Designing a minibinder against a HicB-like antitoxin domain-containing protein

The target was the HicB-like antitoxin of toxin-antitoxin system domain-containing protein from Eubacteriales.

Target sequence: MPITYPACFFKEENGYSVIFSDLNDLSTCDETFKGAMQMATDCLAGYLYWAKWDGEDIPLPSKQEKIDPDAIAKRIGFEPGPSLIIPITVDVDDYANIYFKSQLNQ

Starting binder sequence: MNREERKRLISRALVYLYRKFGLKLTPEELREFLNSPELLAKEEVSPEEIAEVMERILTEVARKKGLDPEEVIREMRKVIQ

This is the structural model for those sequences.
Amino acid sequence: MPITYPACFFKEENGYSVIFSDLNDLSTCDETFKGAMQMATDCLAGYLYWAKWDGEDIPLPSKQEKIDPDAIAKRIGFEPGPSLIIPITVDVDDYANIYFKSQLNQ
Amino acid sequence: MNREERKRLISRALVYLYRKFGLKLTPEELREFLNSPELLAKEEVSPEEIAEVMERILTEVARKKGLDPEEVIREMRKVIQ
Repeated sequence: MPITYPACFFKEENGYSVIFSDLNDLSTCDETFKGAMQMATDCLAGYLYWAKWDGEDIPLPSKQEKIDPDAIAKRIGFEPGPSLIIPITVDVDDYANIYFKSQLNQ
Repeated sequence: MNREERKRLISRALVYLYRKFGLKLTPEELREFLNSPELLAKEEVSPEEIAEVMERILTEVARKKGLDPEEVIREMRKVIQ
């Protein structure tokens, strides 16, 4: 079943930083926007996979309008700058079959 | 593993450590892992090469965060392997 969390993308000098404020500022980055989208998807999938594996509670996603990029930047020590809120959707079972089974099958 | 594959593997390991130990990274620390000059110099790297680089970075970073580096590294290697 797919799950969606809003992610805040900050444009930096040499790339993008991605923050999931609902997941205690879980973060990733990449030099390109397309790469940052891929890293965000993979990062969220991994978070949800291991949370499900551990049986731990997962914070509910916020509505996009409640995400405050300036507050996030201040909290993580970023200079204010251009930002974009993008909903990231993952199906954890699809990711587990492709990425984590490959690692475990090592 | 090419650059995209290694970044995803590193990210998965870091997410696991975040959940297990509360290992929160600053943007600079995250870039140390994902854009390590040692790995960037190679077009292809093995999972063991990735684990070795992460171990060196984690030795300093885990200690700075008040975590036991040996325990953190042991858990990281479960994911990279």

Every structure here was modelled and every binding outcome is a prediction, with nothing measured.

With Ser11Lys and Leu30Phe in the binder, the first design was predicted to bind far worse than the starting baseline. Ser11, in the first helix, had grazed the target's Thr28, Met39 and Cys43, while Leu30, in the second, had rested on the target's strand at Ser27, Thr28 and Cys29. The variant could not be placed reliably, so its contacts are unknown. Either larger side chain may have crowded the interface.

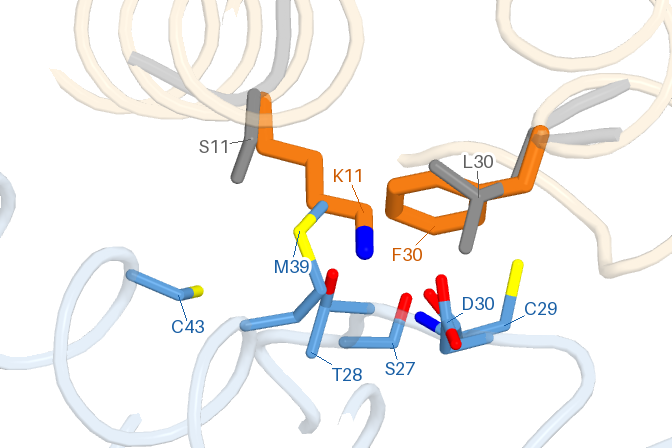
Ser11Lys and Leu30Phe laid onto the earlier pose near target Ser27 to Asp30, Met39 and Cys43, with old side chains gray, new ones orange and target residues blue. Dashes in these pictures mark polar contacts in a single prediction; only those that persist from model to model count as bonds in the text.

Tyr18His, in the first helix, brought a large increase in predicted binding and became the baseline. Tyr18 had hydrogen-bonded to the backbone of target Leu23 and Asn24. His18 kept those backbone bonds and added one to Leu26, while giving up a further bond to Asn24 and packing against Tyr47. The smaller ring, whose nitrogens can donate or accept hydrogen bonds, probably fitted this stretch of backbone better. The binder's Lys24 and Thr26 also gained contacts with target Asp25 and Ile76, respectively.

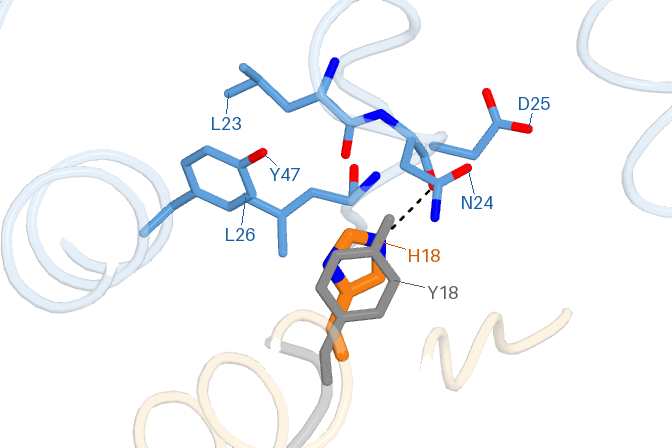
Tyr18His beside target Leu23, Asn24, Asp25, Leu26 and Tyr47.

With Ser11Arg and Leu25Met, recognition of the target was expected to deteriorate sharply. Arg11 reached target Met39 and formed a salt bridge with Asp42, while Met25, in the loop after the first helix, only brushed target Ser27. Elsewhere, binder Lys7 and Arg19 each lost a salt bridge and His18 lost a backbone bond. Both long, basic replacements for Ser11 had now fared badly, which suggests limited room there, although neither was tested alone.

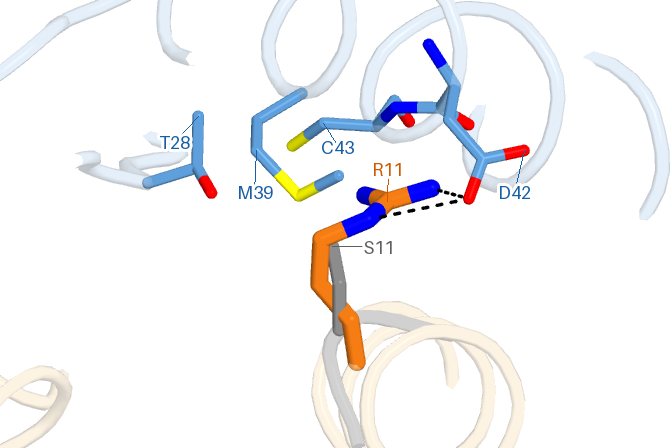
Ser11Arg beside target Thr28, Met39, Asp42 and Cys43.

In the Arg8Glu and Leu25Lys design, the predicted interaction was roughly preserved, and the baseline stayed. Arg8, in the first helix, had made only glancing contact with target Asp42 and Tyr99, and Glu8 put a negative charge near that aspartate. Lys25 stayed as loosely engaged with target Ser27 and Ile76 as the leucine had been. A few polar contacts elsewhere disappeared, including the bridge from binder Arg12 to Asp42, at no apparent cost.

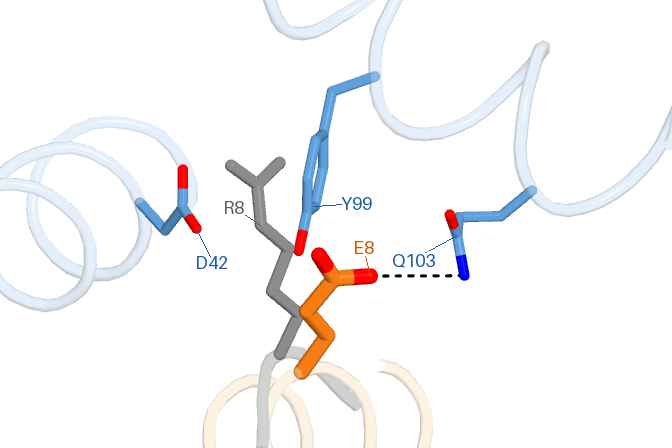
Arg8Glu near target Asp42, Tyr99 and Gln103.

Arg8Lys and Tyr16Leu kept predicted binding about steady and were not carried forward. Lys8 retained the positive charge and lightly touched target Met39 and Asp42. Leu16, also in the first helix, leaned on target Trp50 as the tyrosine had, so that contact did not appear to need an aromatic ring.

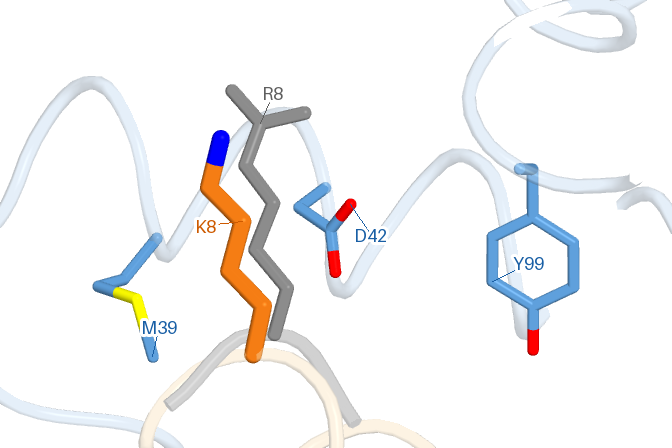
Arg8Lys near target Met39, Asp42 and Tyr99.

The Val15Ala design was predicted to bind worse. From the first helix, Val15 had filled a patch formed by target Leu26, Cys43, Gly46 and Tyr47. Alanine still met the last three but no longer reached Leu26, and the binder's Lys7, Arg12 and Arg19 each lost a polar contact. Removing two methyl groups probably left this largely nonpolar patch underfilled.

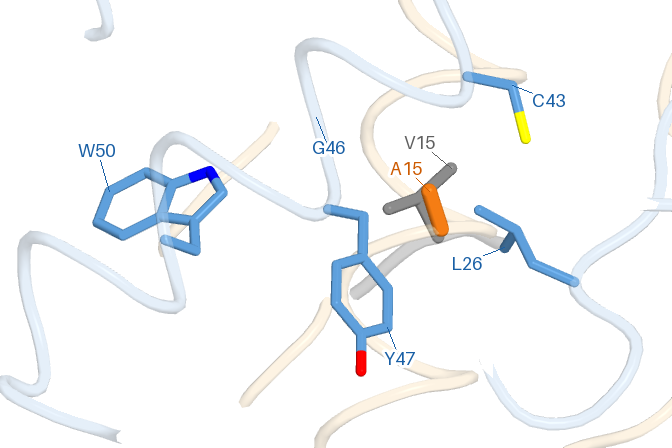
Val15Ala against target Leu26, Cys43, Gly46, Tyr47 and Trp50.

Combining Val15Ala with Arg19Ile gave a large decrease in predicted binding. Arg19, near the end of the first helix, had lain along target Tyr47, Trp50 and Ala51, hydrogen-bonded to Tyr47 and formed salt bridges with Asp54 and Glu56. Isoleucine kept the packing but none of the polar contacts, and Ala15 now touched only target Gly46 and Tyr47. The drop exceeded that for Val15Ala alone, pointing to a contribution from the arginine's charged tip.

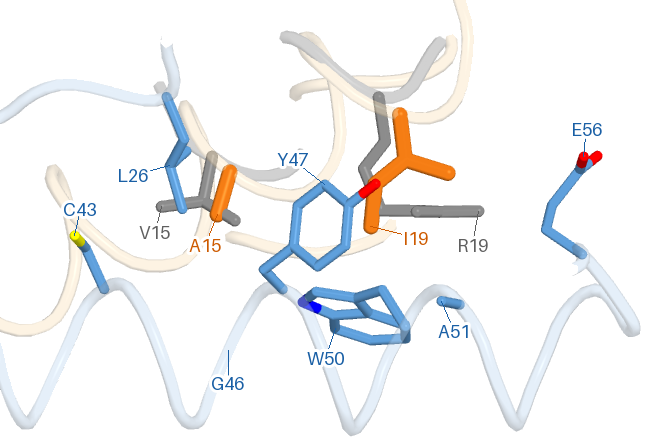
Val15Ala and Arg19Ile against target Leu26, Cys43, Gly46, Tyr47, Trp50, Ala51 and Glu56.

With Leu30Ile and Gln81His, recognition was expected to continue much as before, and neither change was kept. Ile30 held on to target Ser27 and Cys29 but lost Thr28. At the binder's C-terminus, His81 still lay against target Gln106 but without the backbone hydrogen bond. Binder Pro27 gained packing while His18 lost two backbone bonds, so gains and losses may have cancelled.

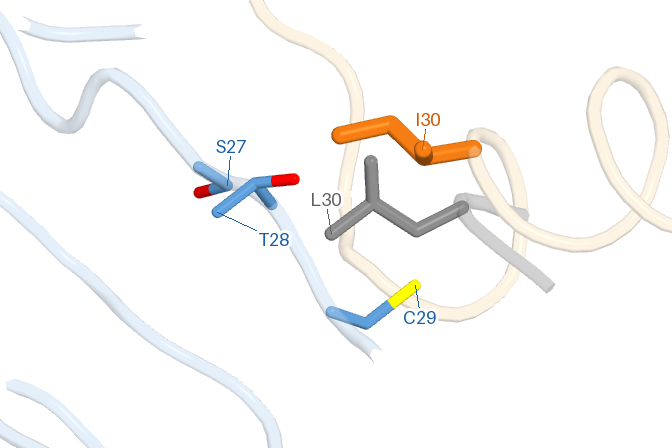
Leu30Ile against target Ser27, Thr28 and Cys29.

In the Arg12Ser and Pro27Lys design, the modelled interaction was weakened. Arg12, in the first helix, had paired with target Asp42 and lain against Tyr99, Phe100 and Gln103, whereas the short serine reached only Tyr99. Lys27, early in the second helix, kept the proline's contact with target Phe78, lost Ser17 and gained a salt bridge with Glu12. Lost packing at either position could have outweighed the new charge pair.

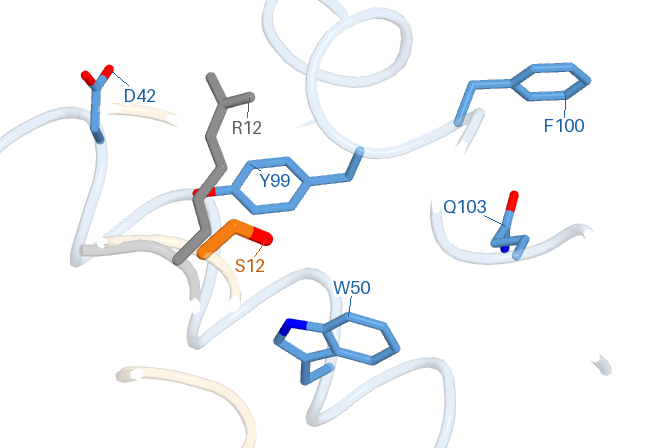
Arg12Ser near target Asp42, Trp50, Tyr99, Phe100 and Gln103.

Arg31Glu and Gln81Met lowered predicted binding. Reversing the charge in the second helix removed the salt bridge to target Glu12 and left the new glutamate just grazing Cys29. Met81 had no lasting contact with the target, where glutamine had held Gln106. An added acid beside this acidic surface is a plausible cause, though the two changes were not separated.

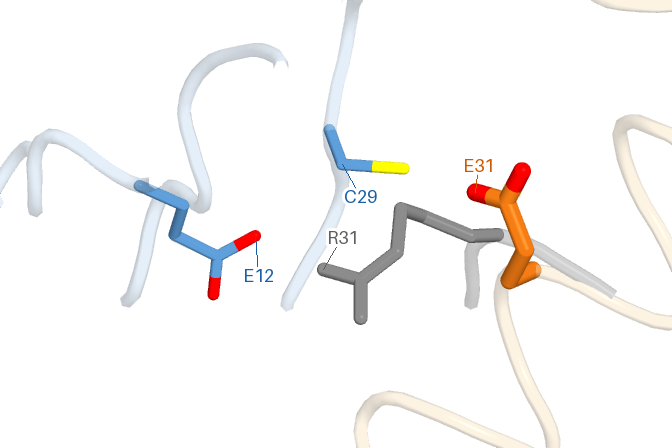
Arg31Glu near target Glu12 and Cys29.

The Gly22Ser and Gln81Asn design was predicted to bind about the same, so the baseline stood. Ser22, in the loop after the first helix, turned a faint contact with target Asn24 into a hydrogen bond. The shorter Asn81 lost its bond to target Gln106 and scarcely reached it. As with His81, losing that terminal bond carried no evident net penalty.

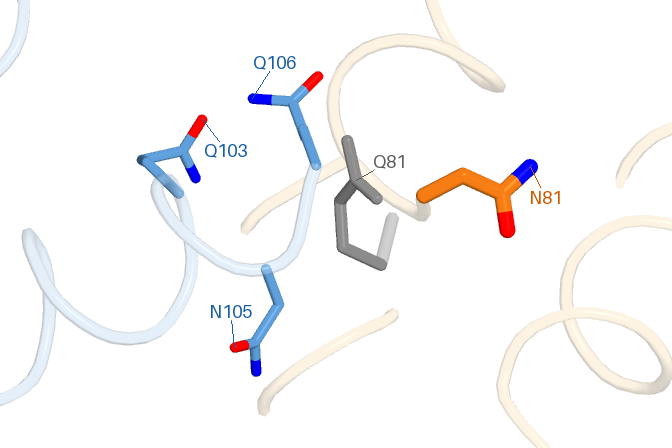
Gln81Asn near target Gln103, Asn105 and Gln106.

Leu34Tyr and Asn35Phe, at the end of the second helix, increased predicted binding and together entered the baseline. Tyr34 covered target Cys29 and Met39, as leucine had. Phe35 replaced a hydrogen bond to target Glu31 with packing against Asp30 and Glu31. The two rings probably buried more surface, which can include the carbon portions of acidic side chains, but neither can be credited alone. The gain came even though binder Lys7 and Arg12 each lost a salt bridge.

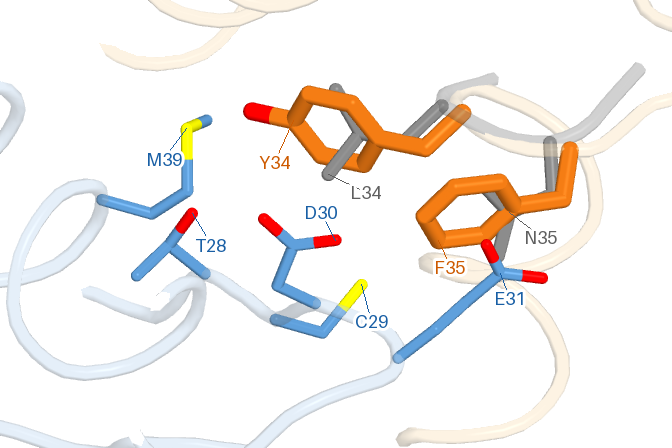
Leu34Tyr and Asn35Phe against target Thr28, Cys29, Asp30, Glu31 and Met39.

With Arg8Leu, recognition was expected to deteriorate. In the current baseline, Arg8 formed a salt bridge with target Asp42. The variant adopted a different pose, with Leu8 against target Asn24. Since glutamate had been tolerated here on the previous baseline, positive charge was not always required. A nonpolar side chain may instead have encouraged the alternative placement.

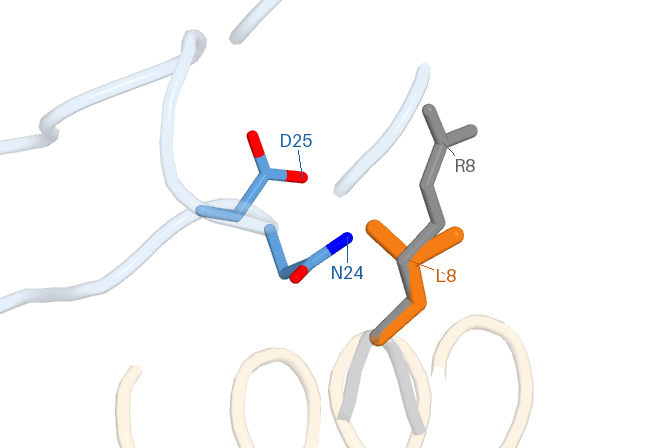
Arg8Leu near target Asn24 and Asp25, with the old binder laid onto the new pose.

In the Tyr16His and Leu40Glu design, the predicted interaction was strengthened, and both changes joined the baseline. His16 gave up the tyrosine's packing on target Trp50 and made no stable contact. In the third helix, Leu40 had been clear of the target, and Glu40 sat near the like-charged target Glu31. Binder Tyr34 gained a hydrogen bond to target Thr28, while Val15 lost touch with target Leu26. These contacts do not readily explain the improvement.

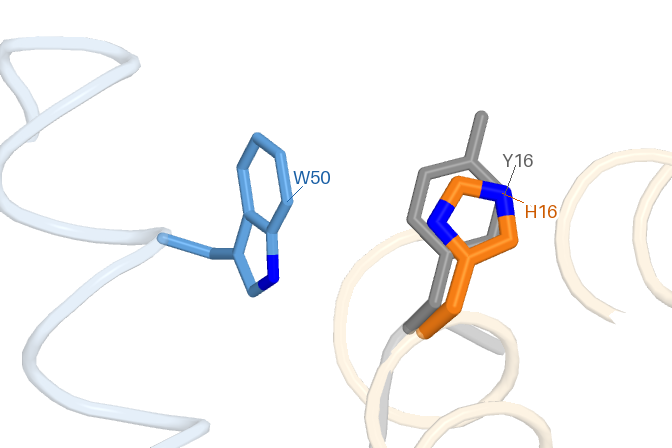
Tyr16His near target Trp50.

Leu25Thr and Leu30Arg left predicted binding roughly steady and were not retained. Thr25 formed a hydrogen bond with target Ser27, which leucine had only skimmed. Arg30 preserved the packing along target Ser27 to Cys29 and added hydrogen bonds to Ser17 and Ser27. Its flexible chain apparently stood in for leucine, but binder His18, Lys24 and Pro27 each lost a contact, and the extra bonds brought no net gain.

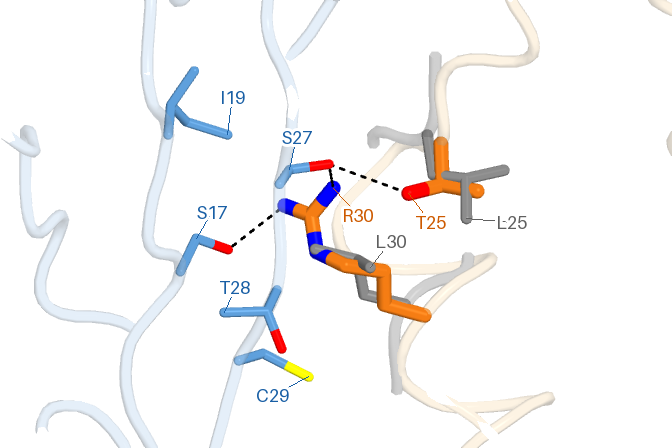
Leu25Thr and Leu30Arg near target Ser17, Ile19, Ser27, Thr28 and Cys29.

The Arg19Phe and Phe35Lys design was predicted to bind worse. Phe19 lay against target Tyr47, Trp50, Ala51, Asp54 and Glu56 but could not form salt bridges with the two acids. Lys35 gained a bridge to target Glu31 while losing the packing on Asp30, and binder Tyr34 lost its bond to Thr28. Either change could be responsible, though the result agreed with Arg19Ile in suggesting that packing alone was insufficient at position 19.

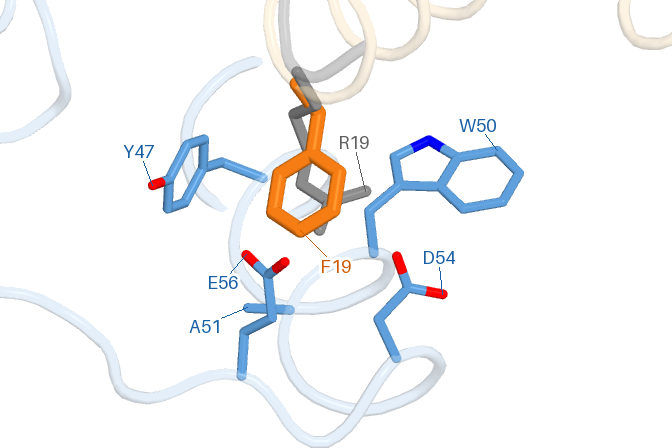
Arg19Phe against target Tyr47, Trp50, Ala51, Asp54 and Glu56.

Pro27Met and Arg31Lys caused a large decrease in predicted binding. Pro27 had nestled against target Glu12, Ser17 and Phe78, with Arg31 only lightly touching Glu12 and Cys29. The pose shifted, placing Met27 among target Gly46, Tyr49, Trp50, Tyr99 and Phe100, and Lys31 on Trp50, while binder His18 lost its bond to target Leu23. Both replacements of Pro27 occurred in poorer designs, so its compact, rigid ring may help seat the second helix, although neither change was isolated.

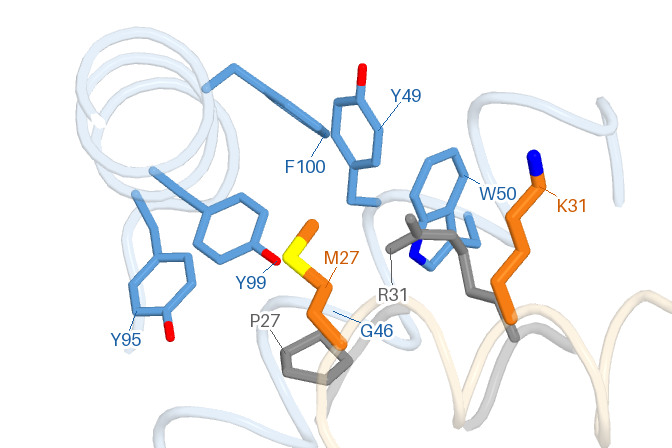
Pro27Met and Arg31Lys near target Gly46, Tyr49, Trp50, Tyr95, Tyr99 and Phe100, with the old binder laid onto the new pose.

With Arg12Glu and Leu30Phe, recognition was expected to deteriorate greatly. Arg12 now only grazed target Tyr99, and the glutamate made similarly faint contacts with Trp50 and Tyr99. Phe30 covered the same three strand residues as leucine, but binder His18 lost its contacts with target Leu23 and Tyr47, and Lys24 its packing on Asp25. Both designs containing Phe30 fared very poorly, suggesting that a rigid ring fits badly here, although an acid at position 12 could also have contributed.

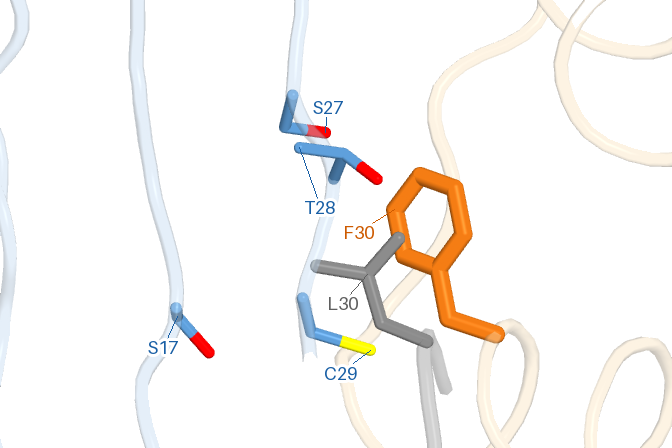
Leu30Phe against target Ser17, Ser27, Thr28 and Cys29.

The best design overall carried Tyr16His, Tyr18His, Leu34Tyr, Asn35Phe and Leu40Glu. It was predicted to bind far better than the starting binder, with a confidently modelled interface.

Final binder sequence: MNREERKRLISRALVHLHRKFGLKLTPEELREFYFSPELEAKEEVSPEEIAEVMERILTEVARKKGLDPEEVIREMRKVIQ

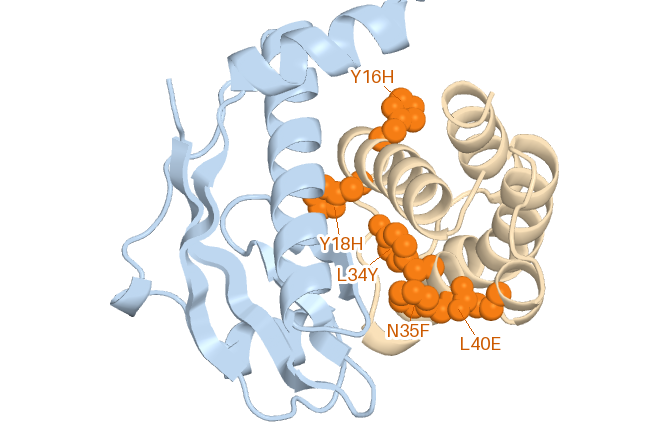
The final complex, with the target pale blue, the binder pale orange and side chains that differ from the start shown as orange spheres.

On the binder's first helix, the predictions favor histidine at 18 to bond with the target backbone around Leu23, valine at 15 to fill the patch at Cys43 and Tyr47, and arginine at 19 to lie across Tyr47 and Trp50 and reach Asp54 and Glu56. Binder Arg3, Lys7 and Lys24 supply positive charges for target Glu31, Asp30 and Asp25, respectively. On the second helix, they favor proline at 27 beside target Phe78, leucine at 30 along the strand, with isoleucine or arginine tolerated, and the aromatic pair Tyr34 and Phe35 over target Cys29 to Glu31 and Met39. His16 with Glu40 was also favored, for unclear reasons, while positions 25 and 81 appeared fairly permissive.

The predictions argue against alanine at 15 and leucine at 8. With less certainty, because these changes came in pairs, they also disfavor long basic residues at 11, nonpolar residues at 19, phenylalanine at 30, glutamate at 31, and replacing Arg12 or Pro27. A new salt bridge or hydrogen bond was often not enough to improve predicted binding, especially when existing contacts were lost along the way.